# Tuning a minibinder against flavodoxin

The target is flavodoxin from *Nitratidesulfovibrio vulgaris*.

Target sequence: MPKALIVYGSTTGNTEYTAETIARELADAGYEVDSRDAASVEAGGLFEGFDLVLLGCSTWGDDSIELQDDFIPLFDSLEETGAQGRKVACFGCGDSSYEYFCGAVDAIEEKLKNLGAEIVQDGLRIDGDPRAARDDIVGWAHDVRGAI

Starting minibinder: MTLEEKKAIARAKLKVRFKPLRKEMKAIYQQYKATLADNPDLSEEEEAELAAQTLAALEEAAERSYEENKPLYQIMAPGGSPVEQVLAILGGQD

This is the structural model for those sequences.
């Protein structure tokens, strides 16, 4: 049974909803899914033992890229997680009316790539309410499965 | 000091104050989620009422943050209601 880890940084629930939807789709496809709030994790060895790691983070800031608060310690210590050679993909909610739409996804993807992770799918970037984008979330989860 | 420079300083100060606000917002949201988990049999109307109460609490937290930092918002002058001014600078879509 393939094992997936999902870690999400979410404040008012949009990125958490996205993570829950992805987790459901992977579980229905036969994955053993472990989904965690970034506030509850420590970076050391976090990715070890997982066939797939999905990282979700909402983007904050009106004139800059600010990662969701709880994700920041994990982001700063990503080199400790076991990311090298790991199959990963990223997701997050943002607001396209701001200059850096989903810039947190861009930043996490860049750091993972620099650490030698294998990014298996372009990141999922949701503009606004993820409930209105549910079909896009489900489709992305299906595509991530196909890319492993 | 130019108006643009004054606005940049005010924004930087507000960003420092946003960390406790975002912590409060997350706690409000987590209470909402815990209430849903503890009450799986809520009607659709009862869930909508809980969501409305949660939104009102989030707006009250934003309004309090506005009042605590009112001189900075007066410099920034983003326009709109107190809640709208806070949300405009928070820049978050979570």
């Amino acid at each position: 049974m393939p094992k997936a880890l999902i870690v999400y940084g979410s404040t008012t629930g949009n990125t958490e909803y996205t993570a829950e939807t992805i987790a459901r789709e992977l579980a229905d496809a036969g994955y053993e899914v472990d989904s965690r709030d970034a506030a509850s994790v420590e970076a050391g060895g976090l990715f070890e033992g997982f066939d797939l790691v999905l990282l979700g983070c909402s983007t904050w800031g009106d004139d800059s890229i600010e990662l969701q608060d709880d994700f920041i310690p994990l982001f700063d210590s990503l080199e400790e997680t076991g990311a090298q050679g790991r199959k990963v993909a990223c997701f997050g909610c943002g607001d396209s009316s701001y200059e850096y739409f989903c810039g947190a996804v861009d930043a996490i993807e860049e750091k993972l790539k620099n650490l030698g992770a294998e990014i298996v799918q372009d990141g999922l970037r949701i503009d606004g309410d993820p409930r209105a984008a549910r079909d896009d979330i489900v489709g992305w989860a299906h595509d991530v499965r196909g890319a492993i | 000091m130019t108006l643009e420079e004054k606005k940049a300083i005010a924004r930087a100060k507000l960003k420092v104050r946003f960390k406790p606000l975002r912590k409060e917002m997350k706690a409000i949201y987590q209470q909402y989620k815990a209430t849903l988990a503890d009450n799986p049999d809520l009607s659709e109307e009862e869930e909508a009422e809980l969501a409305a109460q949660t939104l009102a609490a989030l707006e009250e937290a934003a309004e309090r943050s506005y009042e605590e930092n009112k001189p900075l918002y007066q410099i920034m002058a983003p326009g709109g209601s107190p809640v709208e001014q806070v949300l405009a600078i928070l820049g978050g879509q979570d």

All structures and binding effects described here are predicted by computation, and none has been measured.

## The first helix and the C-terminal end

Step 1, K26R+Q93G, is predicted to weaken binding greatly relative to the baseline, meaning the best design so far. In the starting binder, K26 of helix 1 forms salt bridges with target D37 and D70, lies against T11 and hydrogen-bonds to the S10 backbone. Q93, in the binder's tail loop, rests on target G94, D95 and G128. The variant has no reliable pose to compare. Arginine keeps the charge, but its broader tip may fit poorly, while glycine removes a side chain. This step cannot separate the two, and both are dropped.

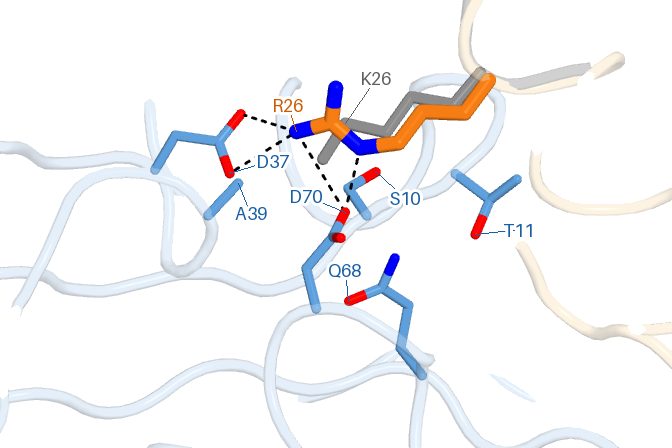
Binder swap K26R near target S10, T11, D37 and D70, with the old side chain gray, the new one orange and target residues blue. Here and below, any dashes link polar atoms that lie close in one sampled model; the text counts only contacts that most of the models share.

Step 2, L90S in helix 3, is expected to reduce affinity and is discarded. Serine preserves the backbone hydrogen bond to target G61 but loses leucine's packing against target W60. Binder K19 and R22 gain salt bridges to target D69 and E66, respectively, yet these apparently cannot make up for a side chain too short to cover the aromatic ring.

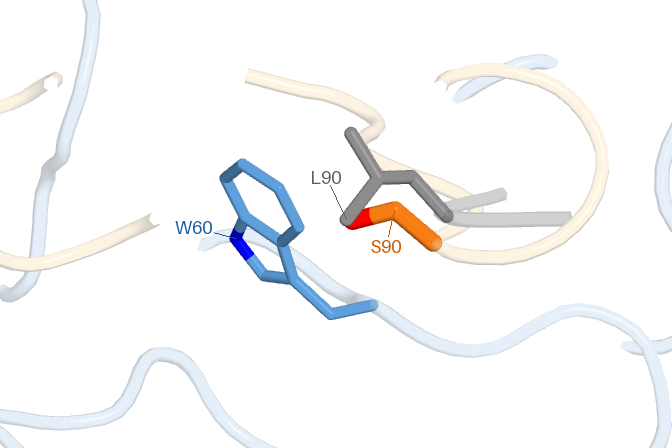
Binder swap L90S beside target W60.

Step 3, Q93G alone, comes out behind in the prediction, so the baseline stands. The glycine backbone hydrogen-bonds to target N14 and T59, but the packing against target G94, D95 and G128 disappears. The loss is milder than in step 1, which suggests that K26R added harm of its own there.

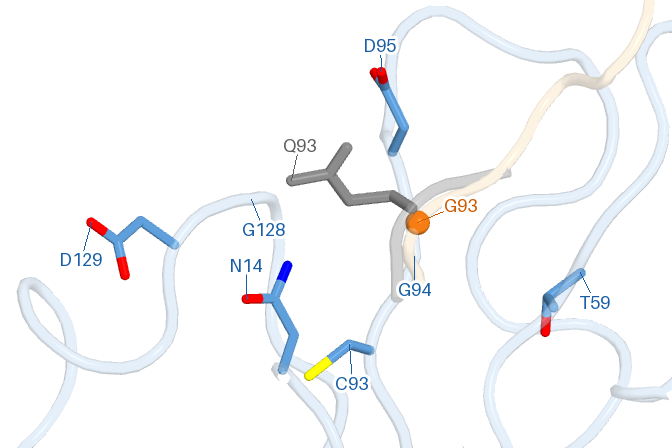
Binder swap Q93G among target N14, T59, G94, D95 and G128.

Step 4, G91L, brings a large predicted loss and is dropped. Binder G91 sits in the tail loop, just grazing the target's T59–D62 stretch and Y98. With leucine, the binder cannot be placed reliably. There may be too little room for a side chain, or the loop may need backbone angles that glycine adopts most easily.

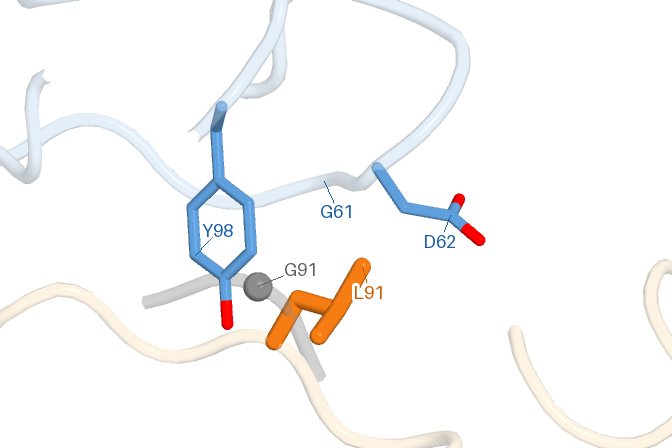
Binder swap G91L near target G61, D62 and Y98.

Step 5, Q93Y, is predicted to destabilize the complex and is not kept. Tyrosine lies against target D95 and hydrogen-bonds to it, while its backbone bonds to target T12. However, packing with target G94 and G128 is lost, and the neighboring binder D94 rearranges its bonds. The rigid ring may follow this surface less well than glutamine does.

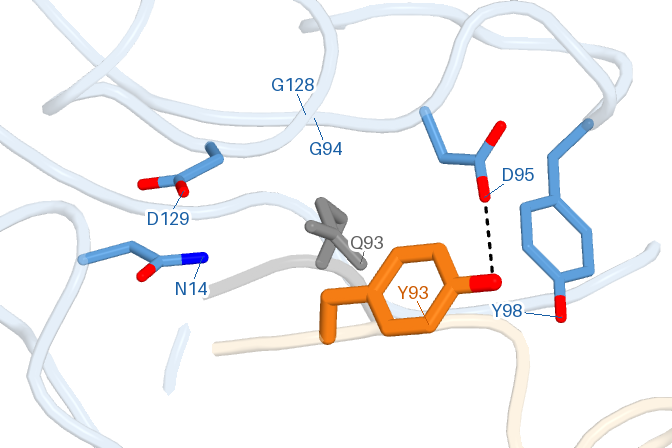
Binder swap Q93Y among target N14, G94, D95, Y98 and G128.

Step 6, L87I+Q93I, leaves predicted affinity about level, and the baseline stays. Binder residue 87, in helix 3, bonds to target Y98 through its backbone, which isoleucine does too. Binder I93 trades glutamine's packing for a backbone hydrogen bond to target T12. That packing therefore looks dispensable in this pair, although the swaps could be offsetting each other.

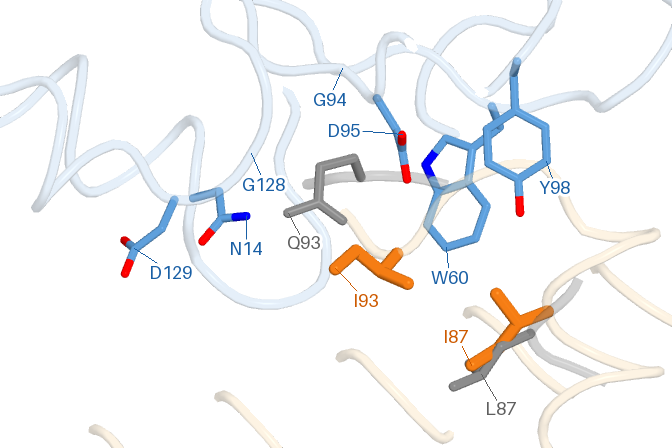
Binder swaps L87I+Q93I with target N14, W60, G94, D95 and Y98.

Step 7, Y29N in helix 1, gives a predicted loss and is set aside. The tyrosine spans target T12 and G13, whereas the smaller asparagine reaches only T12. A broad ring probably covers this loop better, since glycine leaves its backbone exposed.

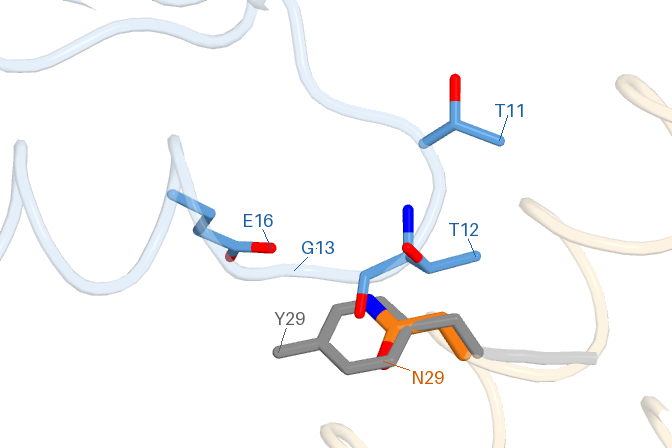
Binder swap Y29N beside target T11, T12, G13 and E16.

Step 8, G91N, is expected to reduce affinity sharply and is rejected. As with leucine, no dependable pose emerges to compare with glycine's light contacts. A polar and a nonpolar replacement fare alike, which points to size or backbone shape as the likely constraint.

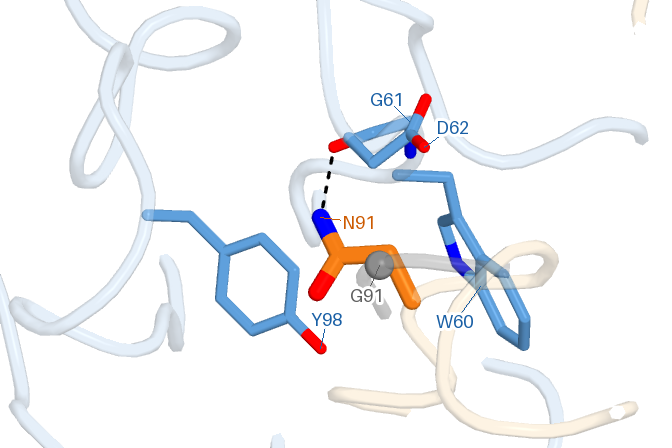
Binder swap G91N near target W60, G61, D62 and Y98.

## Around the target's W60 loop

Step 9, L90Q, is predicted to strengthen binding and becomes the baseline. Like leucine, glutamine lies against target W60 and keeps the backbone bond to target G61. Salt bridges also appear from binder K19 to target D69 and from binder R22 to target E66. Serine gained those same bridges but lost W60, so the advantage plausibly comes from having both. Glutamine is long enough to reach the ring and has a polar tip suited to the charged surroundings.

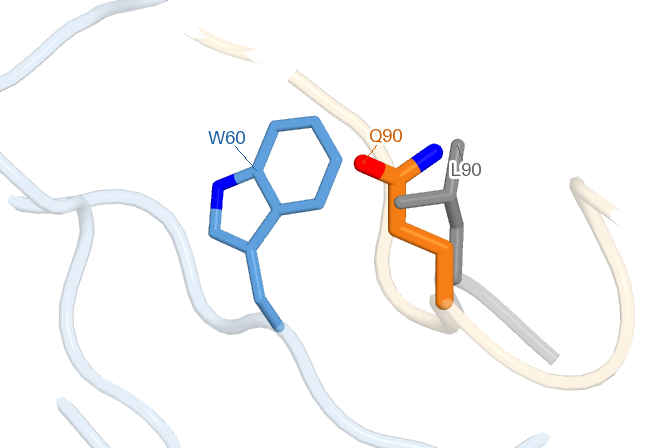
Binder swap L90Q beside target W60.

Step 10, A88S+I89V, makes no appreciable predicted difference and is not carried forward. Before and after, these helix 3 residues only brush the target, position 88 at D62 and Y98 and position 89 at D62. Modest changes at such peripheral sites probably have little to act on.

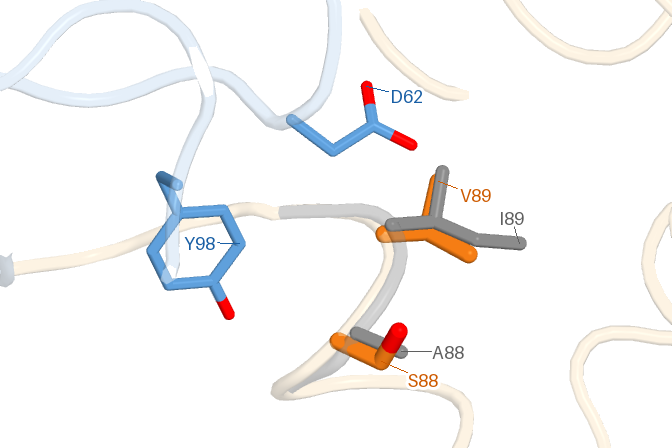
Binder swaps A88S+I89V near target D62 and Y98.

Step 11, Q74E+I89L, comes out slightly ahead in the prediction, and both swaps join the baseline. Binder position 74, in helix 2, has no lasting target contact with either side chain, and L89 skims target D62 just as isoleucine did. The contacts do not explain the gain.

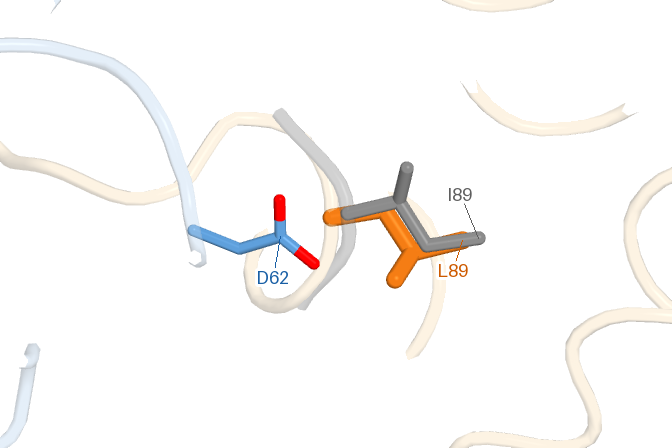
Binder swap I89L near target D62.

Step 12, Q90M, is predicted to weaken binding slightly, so glutamine stays. Methionine retains the contacts with target W60 and G61, but the salt bridges gained in step 9 disappear. Leucine also lacked them, hinting that a polar residue here favors the nearby charged network.

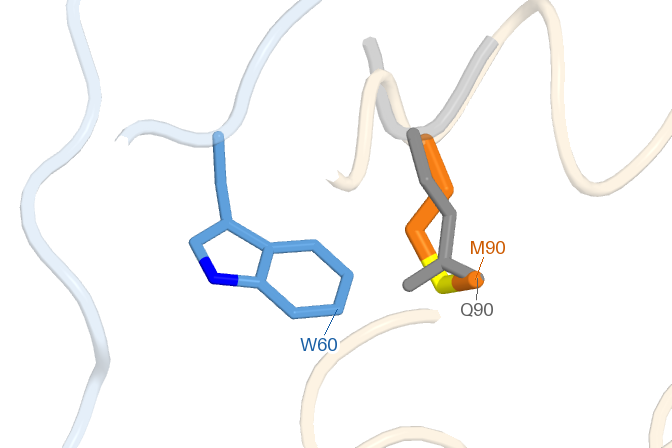
Binder swap Q90M beside target W60.

Step 13, E63I+Q90M, roughly ties with the baseline in the prediction and is not adopted. Methionine again holds the contacts with target W60 and G61. Binder K19 again loses target D69, although binder R22 now keeps its bridge to E66. Position 63 of the binder's helix 2 makes no persistent target contact either way, so any compensation from it would be indirect.

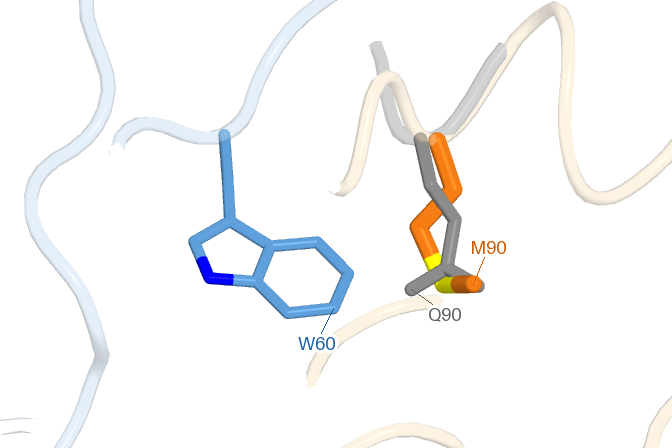
Binder swap Q90M, from the pair E63I+Q90M, beside target W60.

Step 14, R22H in helix 1, is predicted to destabilize the complex, and arginine is retained. Histidine still leans on target W60 but forms neither of arginine's salt bridges to target E66 and D69. Shorter and mostly uncharged at neutral pH, it seems a poor match for this acidic patch.

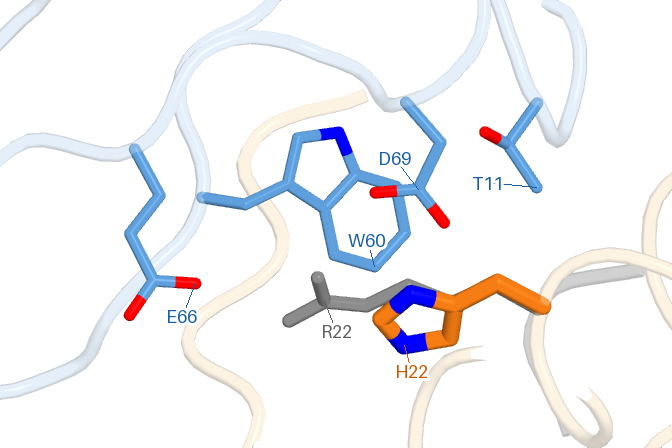
Binder swap R22H among target T11, W60, E66 and D69.

## The binder's tail and the loops around it

Step 15, E63V+Q93S, is expected to leave affinity essentially unchanged, and the baseline holds. Binder position 63 still has no regular target partner. In the current baseline, binder Q93 makes only glancing contacts, while serine nestles against target G94 and D95 and hydrogen-bonds to the G94 backbone. The adjacent binder D94 both gains and loses contacts, which may cancel any benefit.

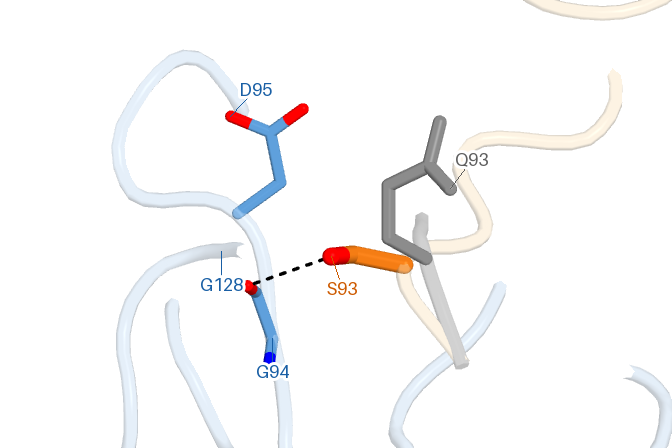
Binder swap Q93S near target G94, D95 and G128.

Step 16, R11N+G91K, falls far behind in the prediction and is discarded. Binder R11, in helix 1, forms salt bridges with target D62 and D63, whereas asparagine offers only a hydrogen bond to D62. Binder K91 keeps glycine's backbone bond to target G61 and adds packing against G61, D62 and Y98, but binder K15 loses its bridge to target E66 and binder L87 its bond to target Y98. Both the lost charge and the replaced glycine are plausible causes, and their shares cannot be separated.

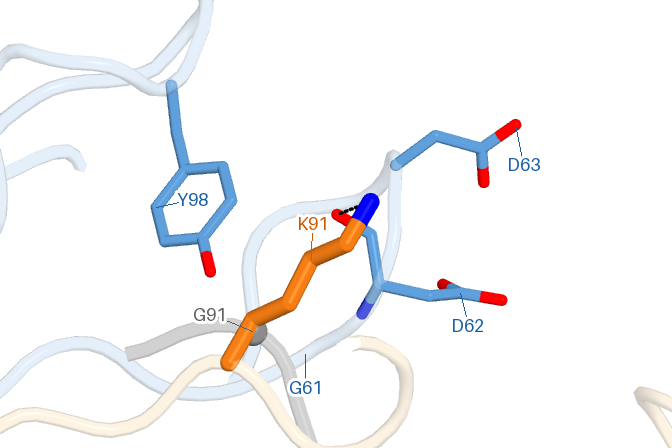
Binder swap G91K among target G61, D62, D63 and Y98.

Step 17, L58Y+L87E, yields a slight predicted gain and becomes the baseline. In the binder's helix 2, L58 scarcely reaches target T12, while the larger tyrosine settles against it. Binder E87 keeps the backbone bond to target Y98, and binder Y29 gains packing and a hydrogen bond with target E16. Fuller coverage around T12 may account for the gain, but neither swap is tested alone.

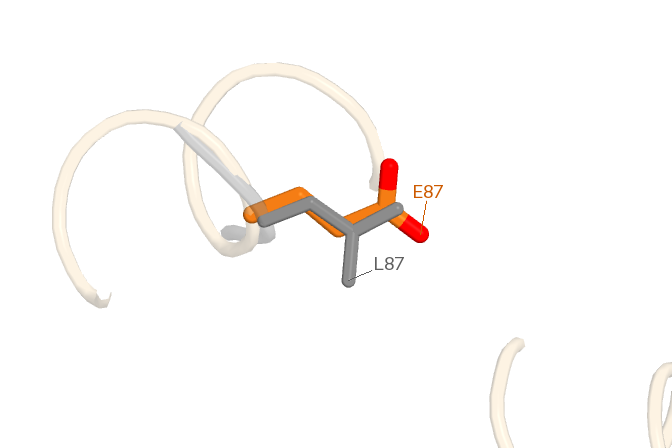
Binder swap L87E, with no target residue close enough to be drawn.

Step 18, L89K+D94Y, is expected to reduce affinity and is not kept. Binder K89 turns a faint contact with target D62 into a salt bridge, although binder R11 loses its own bridge to that residue. The larger structural change is at the binder's terminal D94, which hydrogen-bonds to target S10, T15 and S58 and to the backbone from T11 through T15. Tyrosine merely grazes target T12 and N14. A pocket of hydroxyls and backbone amides suits a small carboxylate, so losing this network is the likelier cause, though the pairing leaves that unproven.

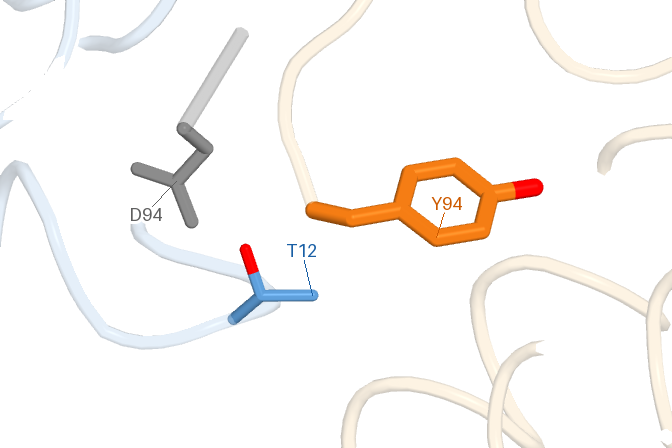
Binder swap D94Y near target T12, with the old binder laid onto the new pose.

## The interface as a whole

The best design is the baseline from step 17, carrying L58Y+Q74E+L87E+I89L+L90Q. Together, these swaps give a large predicted gain over the start, with a confidently modelled interface.

Final sequence: MTLEEKKAIARAKLKVRFKPLRKEMKAIYQQYKATLADNPDLSEEEEAELAAQTLAAYEEAAERSYEENKPLYEIMAPGGSPVEQVEALQGGQD

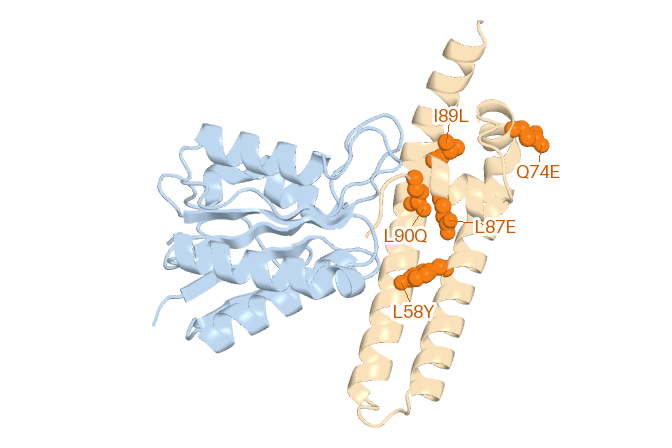
The whole final complex, with the target pale blue, the binder pale orange and the side chains that differ from the start as orange spheres.

The predictions favor long, positively charged side chains along the binder's first helix. There, R11, K15, K19, R22, K26 and K33 meet the target's acidic D62, D63, E66, D69, D70, D37, E16 and E20. Histidine at binder position 22 is disfavored, and R11N and even the conservative K26R are suspect, though both are seen only in pairs. Around target T12, the favored design offers broad packing surfaces through M25, Y29 and Y58, and shrinking Y29 to asparagine brings a predicted loss.

At binder position 90, the predictions favor a side chain long enough to reach target W60, with polar glutamine the best of those tried. Binder positions 63 and 87–89 appear more tolerant. Position 93 accepts isoleucine or serine in paired swaps, while glycine or tyrosine alone is predicted to weaken binding. Finally, the favored tail keeps glycine at 91 and a small, acidic aspartate at 94, seated in the target's S10–T15 pocket. Adding a side chain at the former or a bulky ring at the latter is best avoided.